# An antibody Fv against a DUF503 domain-containing protein

This site on a DUF503 domain-containing protein from Planctomycetota posed a problem of mixed chemistry. Its helices and loops placed tryptophan, phenylalanine and proline rings among glutamates and basic residues. A binder had to cover the nonpolar surfaces without depriving their charged neighbours of water or polar partners.

Target sequence: MLKVGILQLHIEIPWAESLKDKRSVIKSIKDKTRRRFNVSISEFDNLDVPNGASLAIVMAGTDAKYILGALDKFRETMREWPEANLIDHQVEIL

Starting Fv: VH: QVQLQQSGPRLVRPSQTLSLTCAISGDSIDASGTSWSWIRQSPSRGLEWLGRTVVAVFWLDDYAVSVKSRITVNPDTSRNQFTLQLNSVTPEDTALYYCARGEKSKSSADYTFDYWGQGTLVTVSS VL: QSALTQPASVSGSPGQSITISCTGTSSDVGSKGFVSWYQQHPDKAPKVLLYEVSKRASGVSSRFSGSKSGNTASLTISGLQAEDQADYHCSSRRGPNGYVFGGGTKLTVL

Predicted starting complex, target first:
Amino acid sequence: MLKVGILQLHIEIPWAESLKDKRSVIKSIKDKTRRRFNVSISEFDNLDVPNGASLAIVMAGTDAKYILGALDKFRETMREWPEANLIDHQVEIL
Amino acid sequence: QVQLQQSGPRLVRPSQTLSLTCAISGDSIDASGTSWSWIRQSPSRGLEWLGRTVVAVFWLDDYAVSVKSRITVNPDTSRNQFTLQLNSVTPEDTALYYCARGEKSKSSADYTFDYWGQGTLVTVSS
Amino acid sequence: QSALTQPASVSGSPGQSITISCTGTSSDVGSKGFVSWYQQHPDKAPKVLLYEVSKRASGVSSRFSGSKSGNTASLTISGLQAEDQADYHCSSRRGPNGYVFGGGTKLTVL
């Protein structure tokens, strides 16, 4: 049976003063994430805000436990991210 | 209390690889909110940040553009230490090398280098 | 990558106040990025004095204070003492992937 995991992350980038600064951080997050996780990742809100971002991370599969475990590992990685602060998250399985 | 103890050779020939080790006591290399950097100092260039690692679920490495093609910073969680490898050295890499802990500030999402190793003077010469 | 600009040397007499400047660009000192200051005595590793422009590290005397205006940060040492004789380095983030230091200032206490 199809399962879809959705993780929403809200991050801040306190030092960023331009969308160029933000895009550099978001690109690094996307690139490093895609090398380690089989997920779709995109910014879905606050696109014109230079010091904050809302990211959607989506994983499809058949095993809800595996999906939740993978999304949790990604969230824990974001907690330690060197140039950004994780402010909030929401997770759901459909 | 946190202490950083450096070790490694003090003389390296040109074109070889410079390797240094930093052993951590009083903290864990994977402690939340920390980073582990290499910084060097020379009379002509002053203090120069080379790169860092952040140990999370996997390693989050960042390197200075000037050395990015030649540098690797490797954590070793089982020994609570991290290493610098700098390939293809030249006499311009002669410097006093420091390891340093970075403490992340929530207000800036940036690191302050609050503990430093004792320094290792590395000479690159034939 | 070019260093932040500091005066090569400054001097003062005991009891006086001195200020060391650190000038960068809008990409480092002038951005929301934060400035740190390090004290380095001869043959010793640097020791953090200030971070986030003006916050004192643990155990640092209130004689050390910091400020920033535009692209220039300043370290002020009041009530100058003989043990303040050292090299002083500023640092700042420069963009998303690095740190830059000043060239250093040698403080002489006369």

All structures and binding effects described here were predicted, not measured. Binder residues carry the prefix HC (heavy chain) or LC (light chain), and numbering runs sequentially along each chain rather than by an antibody scheme. Each variant was built on, and compared with, the working design, the best one found up to that point.

## 1. LC P96Y

LC P96Y outperformed the starting design in silico. In CDR-L3, the proline had rested against target W15 and S24. Tyrosine lay against target S24, V25, S28 and E83 and hydrogen-bonded to S28, while LC N97 gained a backbone hydrogen bond to target E83. The longer reach and polar tip of the ring probably suited this partly polar helix. The change was carried forward.

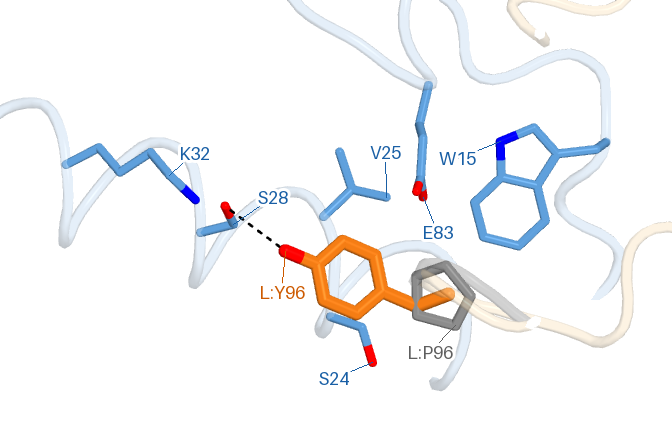
LC P96Y, with the old side chain in gray, the new one in orange, and target residues including W15, S24, S28 and E83 in blue. Dashes in these pictures mark polar contacts in a single prediction; the text counts only contacts that most of the models share.

## 2. HC L60D and LC G95I/N97L

Combining HC L60D with LC G95I/N97L gave a variant that greatly underperformed in silico. HC L60 had covered target T77, W81 and P82, LC G95 had grazed W15 and D21, and LC N97 had made its backbone bond to E83. No reliable complex was predicted. A carboxylate beside nonpolar rings may have been costly, but the three effects could not be separated.

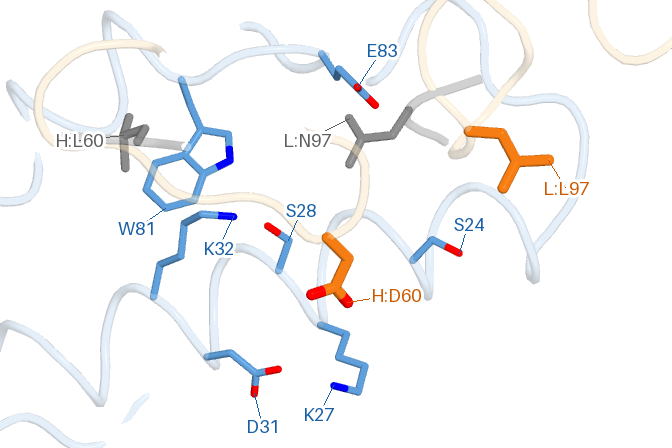
HC L60D and LC N97L superimposed on the earlier complex, near target K32, W81 and E83.

## 3. HC S32N

HC S32N underperformed the working design by a wide margin in silico. The CDR-H1 serine had hydrogen-bonded to target E80, whereas asparagine only lay against it. An amide can also donate hydrogen bonds, but it apparently lacked the geometry of the shorter hydroxyl group.

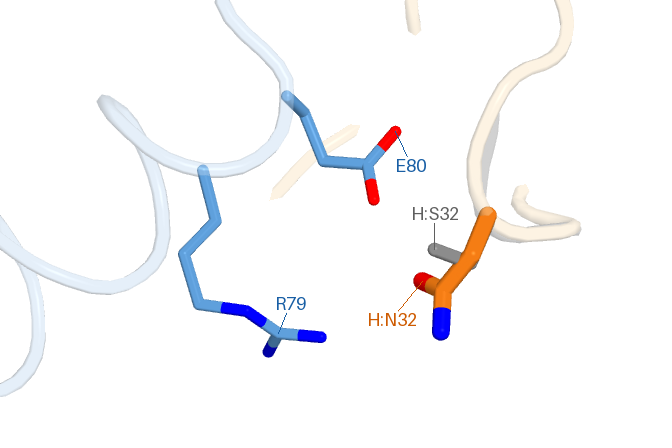
HC S32N beside target R79 and E80.

## 4. HC S108F

In silico, HC S108F underperformed badly. This CDR-H3 serine had only brushed target P14 and W15, and with phenylalanine the Fv could not be placed with confidence. The loop may have had no room for a ring, despite the nonpolar surface nearby.

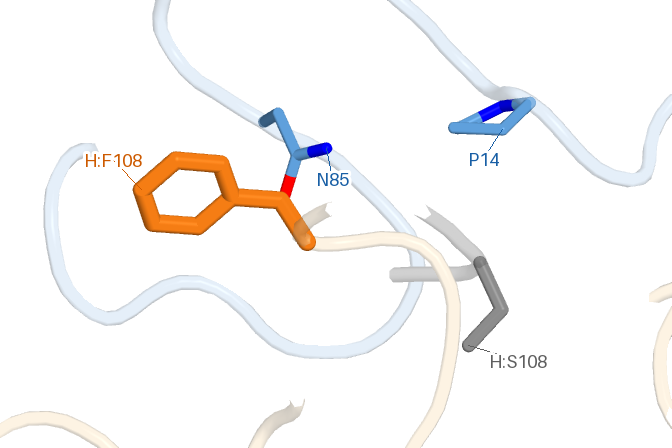
HC S108F overlaid on the earlier complex, with target P14 and N85.

## 5. HC A109S and LC S31K/R93Y

The variant bearing HC A109S and LC S31K/R93Y heavily underperformed in silico. HC S109 hydrogen-bonded to the backbone of target E83 and A84 but lacked alanine's contact with P14. LC K31 met target W15, where serine had skimmed E17. LC Y93 still touched target E83, without arginine's salt bridge or W15 contact.

HC R52 also lost its salt bridge to target E83. Removing both ionic partners of this glutamate plausibly outweighed new CDR-H2 contacts with target R36, F37 and T77, although this variant alone could not assign the loss to one change.

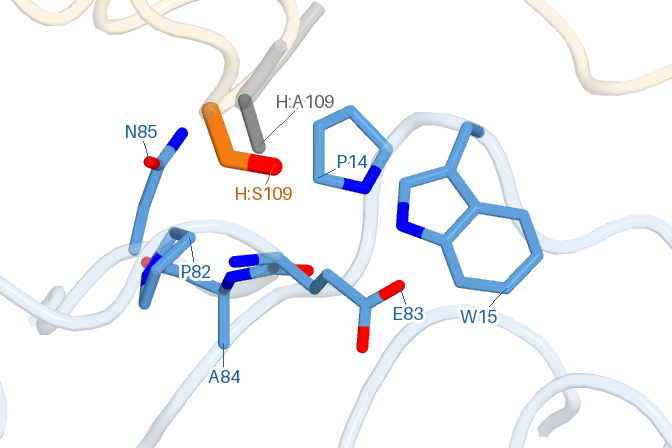
HC A109S among target P14, W15 and P82 to N85.

## 6. HC G33H

With HC G33H, the Fv underperformed in silico. The backbone hydrogen bond from this CDR-H1 position to target E80 survived, so the contacts did not explain the result. Glycine may have allowed a loop shape less accessible to histidine.

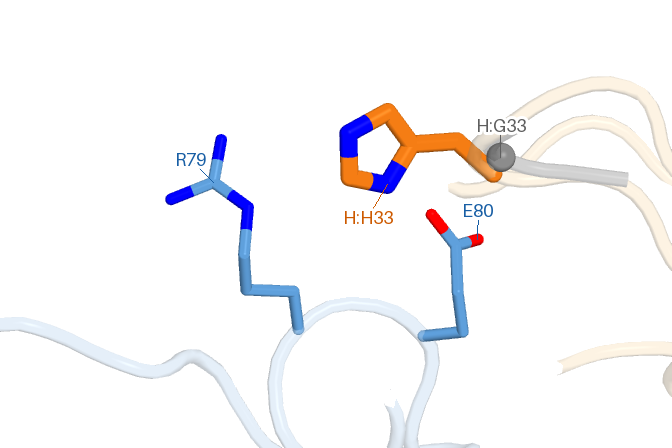
HC G33H near target R79 and E80.

## 7. HC F58L and LC Y96P/N97S

HC F58L together with LC Y96P/N97S underperformed sharply in silico. Leucine retained contact with target R36 and F37 and added T77. The restored proline returned to target W15 and S24, giving up V25, S28 and E83, and LC S97 lacked the backbone bond to E83. Undoing the gains of the first variant probably accounted for some of the decline.

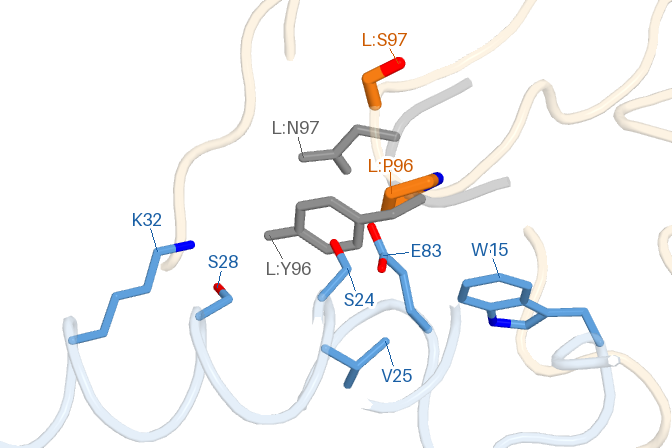
LC Y96P/N97S with target residues including W15, S24, S28 and E83.

## 8. HC A109S

Tried alone, HC A109S greatly underperformed in silico. Like alanine, serine fitted against target P14, E83 and A84, and it hydrogen-bonded to the backbone of the latter two. HC Y111 and LC Y99 gained contacts with target E83, but LC R93 lost its salt bridge and LC N97 its backbone bond there, and LC Y96 lost its bond to target S28. The added hydroxyl in CDR-H3 seemed to disturb a polar network shared by both chains.

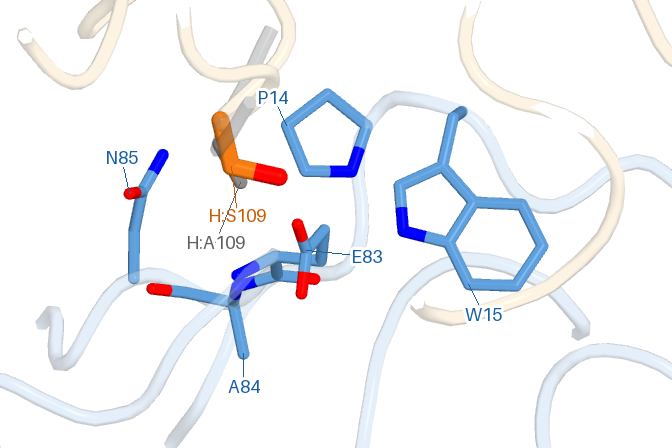
HC A109S with target P14, W15, E83, A84 and N85.

## 9. HC R52Y/A56T and LC N97R

The combination of HC R52Y/A56T and LC N97R underperformed severely in silico. HC Y52 offered target E83 a hydrogen bond in place of a salt bridge and no longer covered P82. HC T56 kept target E80 but lost T77, and LC R97 found no lasting partner. The salt bridge between HC D62 and target K32 also disappeared. Poorer charge pairing was a likely cause, though no change was isolated.

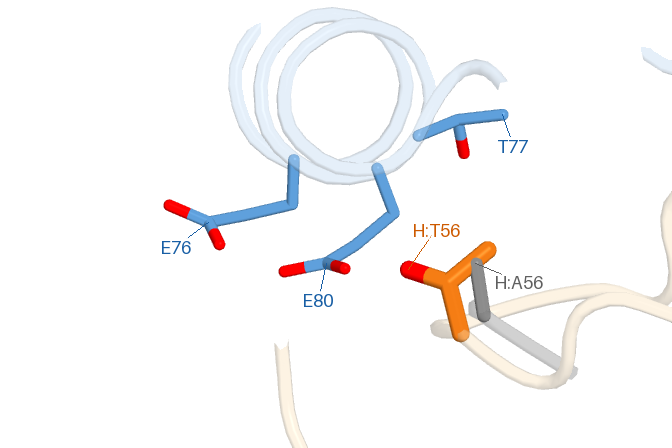
HC A56T beside target E76, T77 and E80.

## 10. HC F58L

By itself, HC F58L underperformed by a large margin in silico. Both residues touched target R36 and F37, and only the contact between HC A56 and target T77 was lost. That small difference hardly explained the outcome. A flat aromatic face may have matched the guanidinium and phenyl groups better than a branched aliphatic chain did.

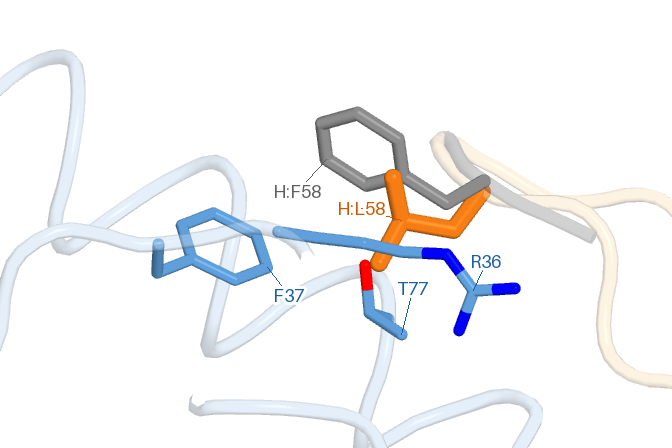
HC F58L with target R36, F37 and T77.

## 11. HC R52P

HC R52P strongly underperformed in silico. Arginine had lain against target P82 and paired with E83, and no dependable binding arrangement emerged with proline. The change removed the charge and may also have distorted the backbone at the base of CDR-H2. The working design still carried only LC P96Y.

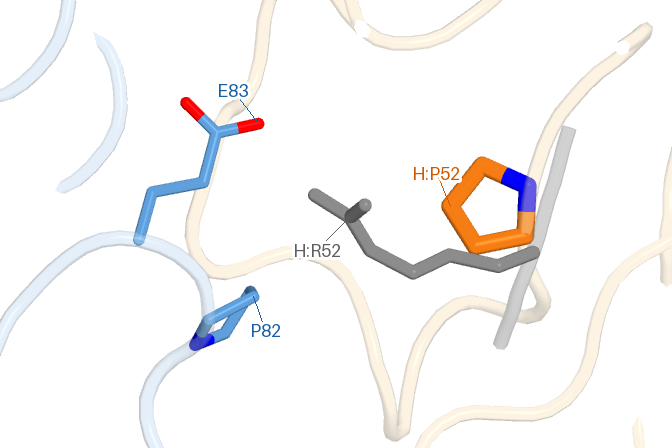
HC R52P superimposed on the earlier complex, beside target P82 and E83.

## 12. HC V55Y

HC V55Y outperformed the working design in silico. Valine had made no persistent target contact, and tyrosine only grazed target E80. Around it, HC A56 gained a backbone hydrogen bond to target T77, HC V57 reached E76 and HC L60 reached K32, while HC V54 loosened from E80 and P82 and HC L60 left T77. The benefit was probably indirect, arising from a resettling of CDR-H2. The change was kept.

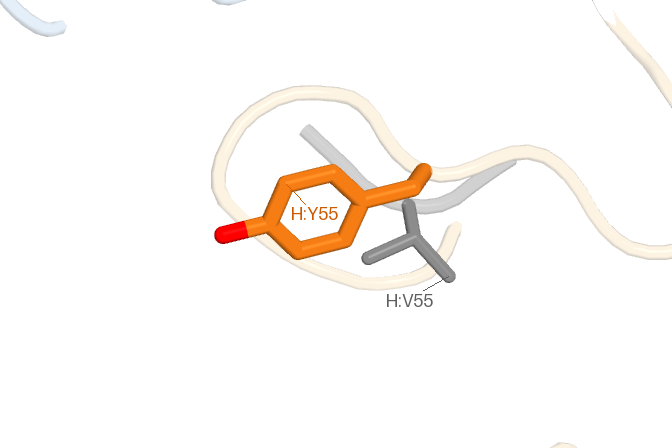
HC V55Y, with no target residue close enough to be drawn.

## 13. HC V54F

The HC V54F variant underperformed in silico. Phenylalanine pressed against target P82, which valine had only skimmed, and HC K104 gained a hydrogen bond to target N85. However, HC F58 lost target T77, HC L60 lost P82, and HC D61 lost its backbone bond to K32. The larger ring appeared to gain its contact at the expense of its neighbours.

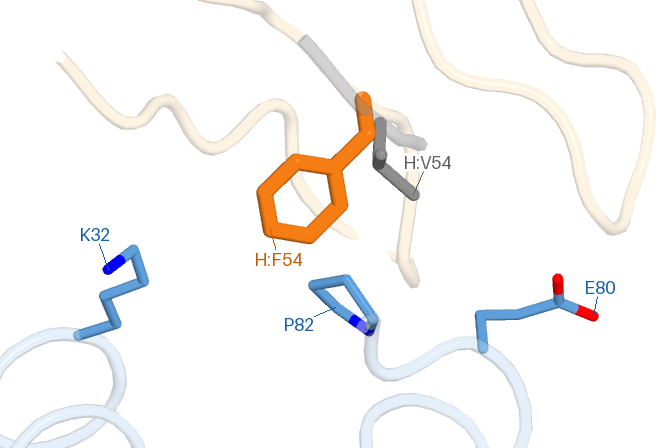
HC V54F near target K32, E80 and P82.

## 14. HC K106R

HC K106R performed about level with the working design in silico. Either residue bonded to target N85 through its backbone, consistent with little preference between two long, cationic side chains. Elsewhere, HC V54 replaced HC R52 against target P82. Lysine was retained.

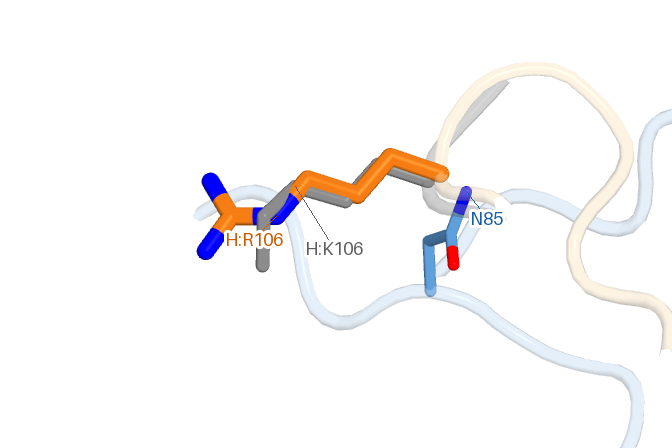
HC K106R beside target N85.

## 15. HC D110T and LC S31K/R93I

Introduced together, HC D110T and LC S31K/R93I outperformed the working design in silico. HC T110 lay against target W15, where aspartate had made no stable contact. LC I93 touched both target W15 and E83, whereas arginine by this stage had touched only W15. LC K31 gave up serine's hydrogen bond to target E17.

Among other shifts, HC W59 gained a backbone bond to target R36 and HC Y111 met E83, while LC Y96 lost its bond to target S28. A less charged enclosure for the tryptophan may have helped, but the credit belonged to the set, and all three changes were kept.

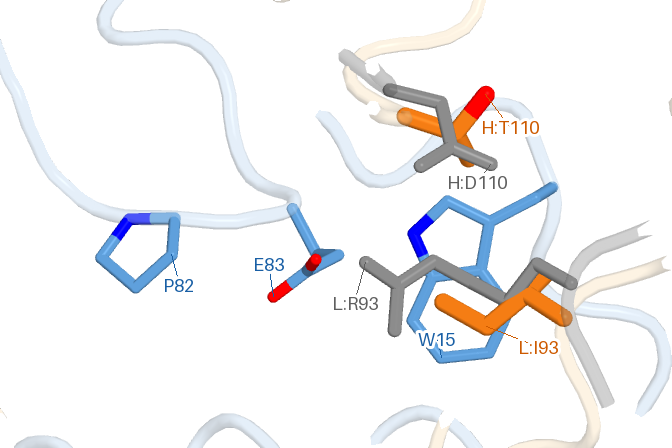
LC R93I and HC D110T with target W15, P82 and E83.

## The resulting design

The best design combined HC V55Y/D110T with LC S31K/R93I/P96Y. It far outperformed the starting Fv in silico, and its interface was predicted with confidence.

Final Fv: VH: QVQLQQSGPRLVRPSQTLSLTCAISGDSIDASGTSWSWIRQSPSRGLEWLGRTVYAVFWLDDYAVSVKSRITVNPDTSRNQFTLQLNSVTPEDTALYYCARGEKSKSSATYTFDYWGQGTLVTVSS VL: QSALTQPASVSGSPGQSITISCTGTSSDVGKKGFVSWYQQHPDKAPKVLLYEVSKRASGVSSRFSGSKSGNTASLTISGLQAEDQADYHCSSIRGYNGYVFGGGTKLTVL

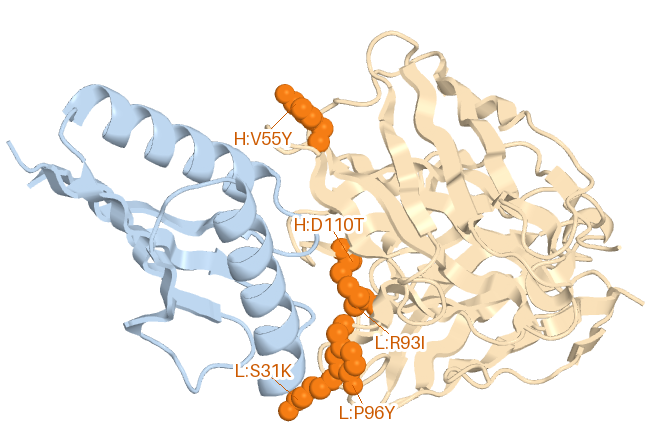
The whole final complex, with the target in pale blue, the binder in pale orange and the side chains that differ from the start as orange spheres.

## What this target wanted from a binder

The predictions favored close complementarity around target P82 and E83, with arginine at HC 52 for the salt bridge and alanine at HC 109 against the target loop. Along the helices, they favored a short hydroxyl at HC 32 and glycine at HC 33 for target E80, an aromatic ring at HC 58 for target R36 and F37, and tyrosine at LC 96 near target S24. Tyrosine was also preferred at HC 55, despite little direct contact.

Uncharged HC T110 and LC I93 beside target W15 were supported only as part of a combination, as was keeping nonpolar HC L60 against target W81. HC 106, which bonded through its backbone, accepted lysine or arginine.

The predictions disfavored large rings at HC 33, 54 and 108, removal of the arginine at HC 52, and even the seemingly mild changes HC S32N, HC F58L and HC A109S. An added contact or hydrogen bond did not ensure better predicted binding, and had to be weighed against what neighbouring residues lost.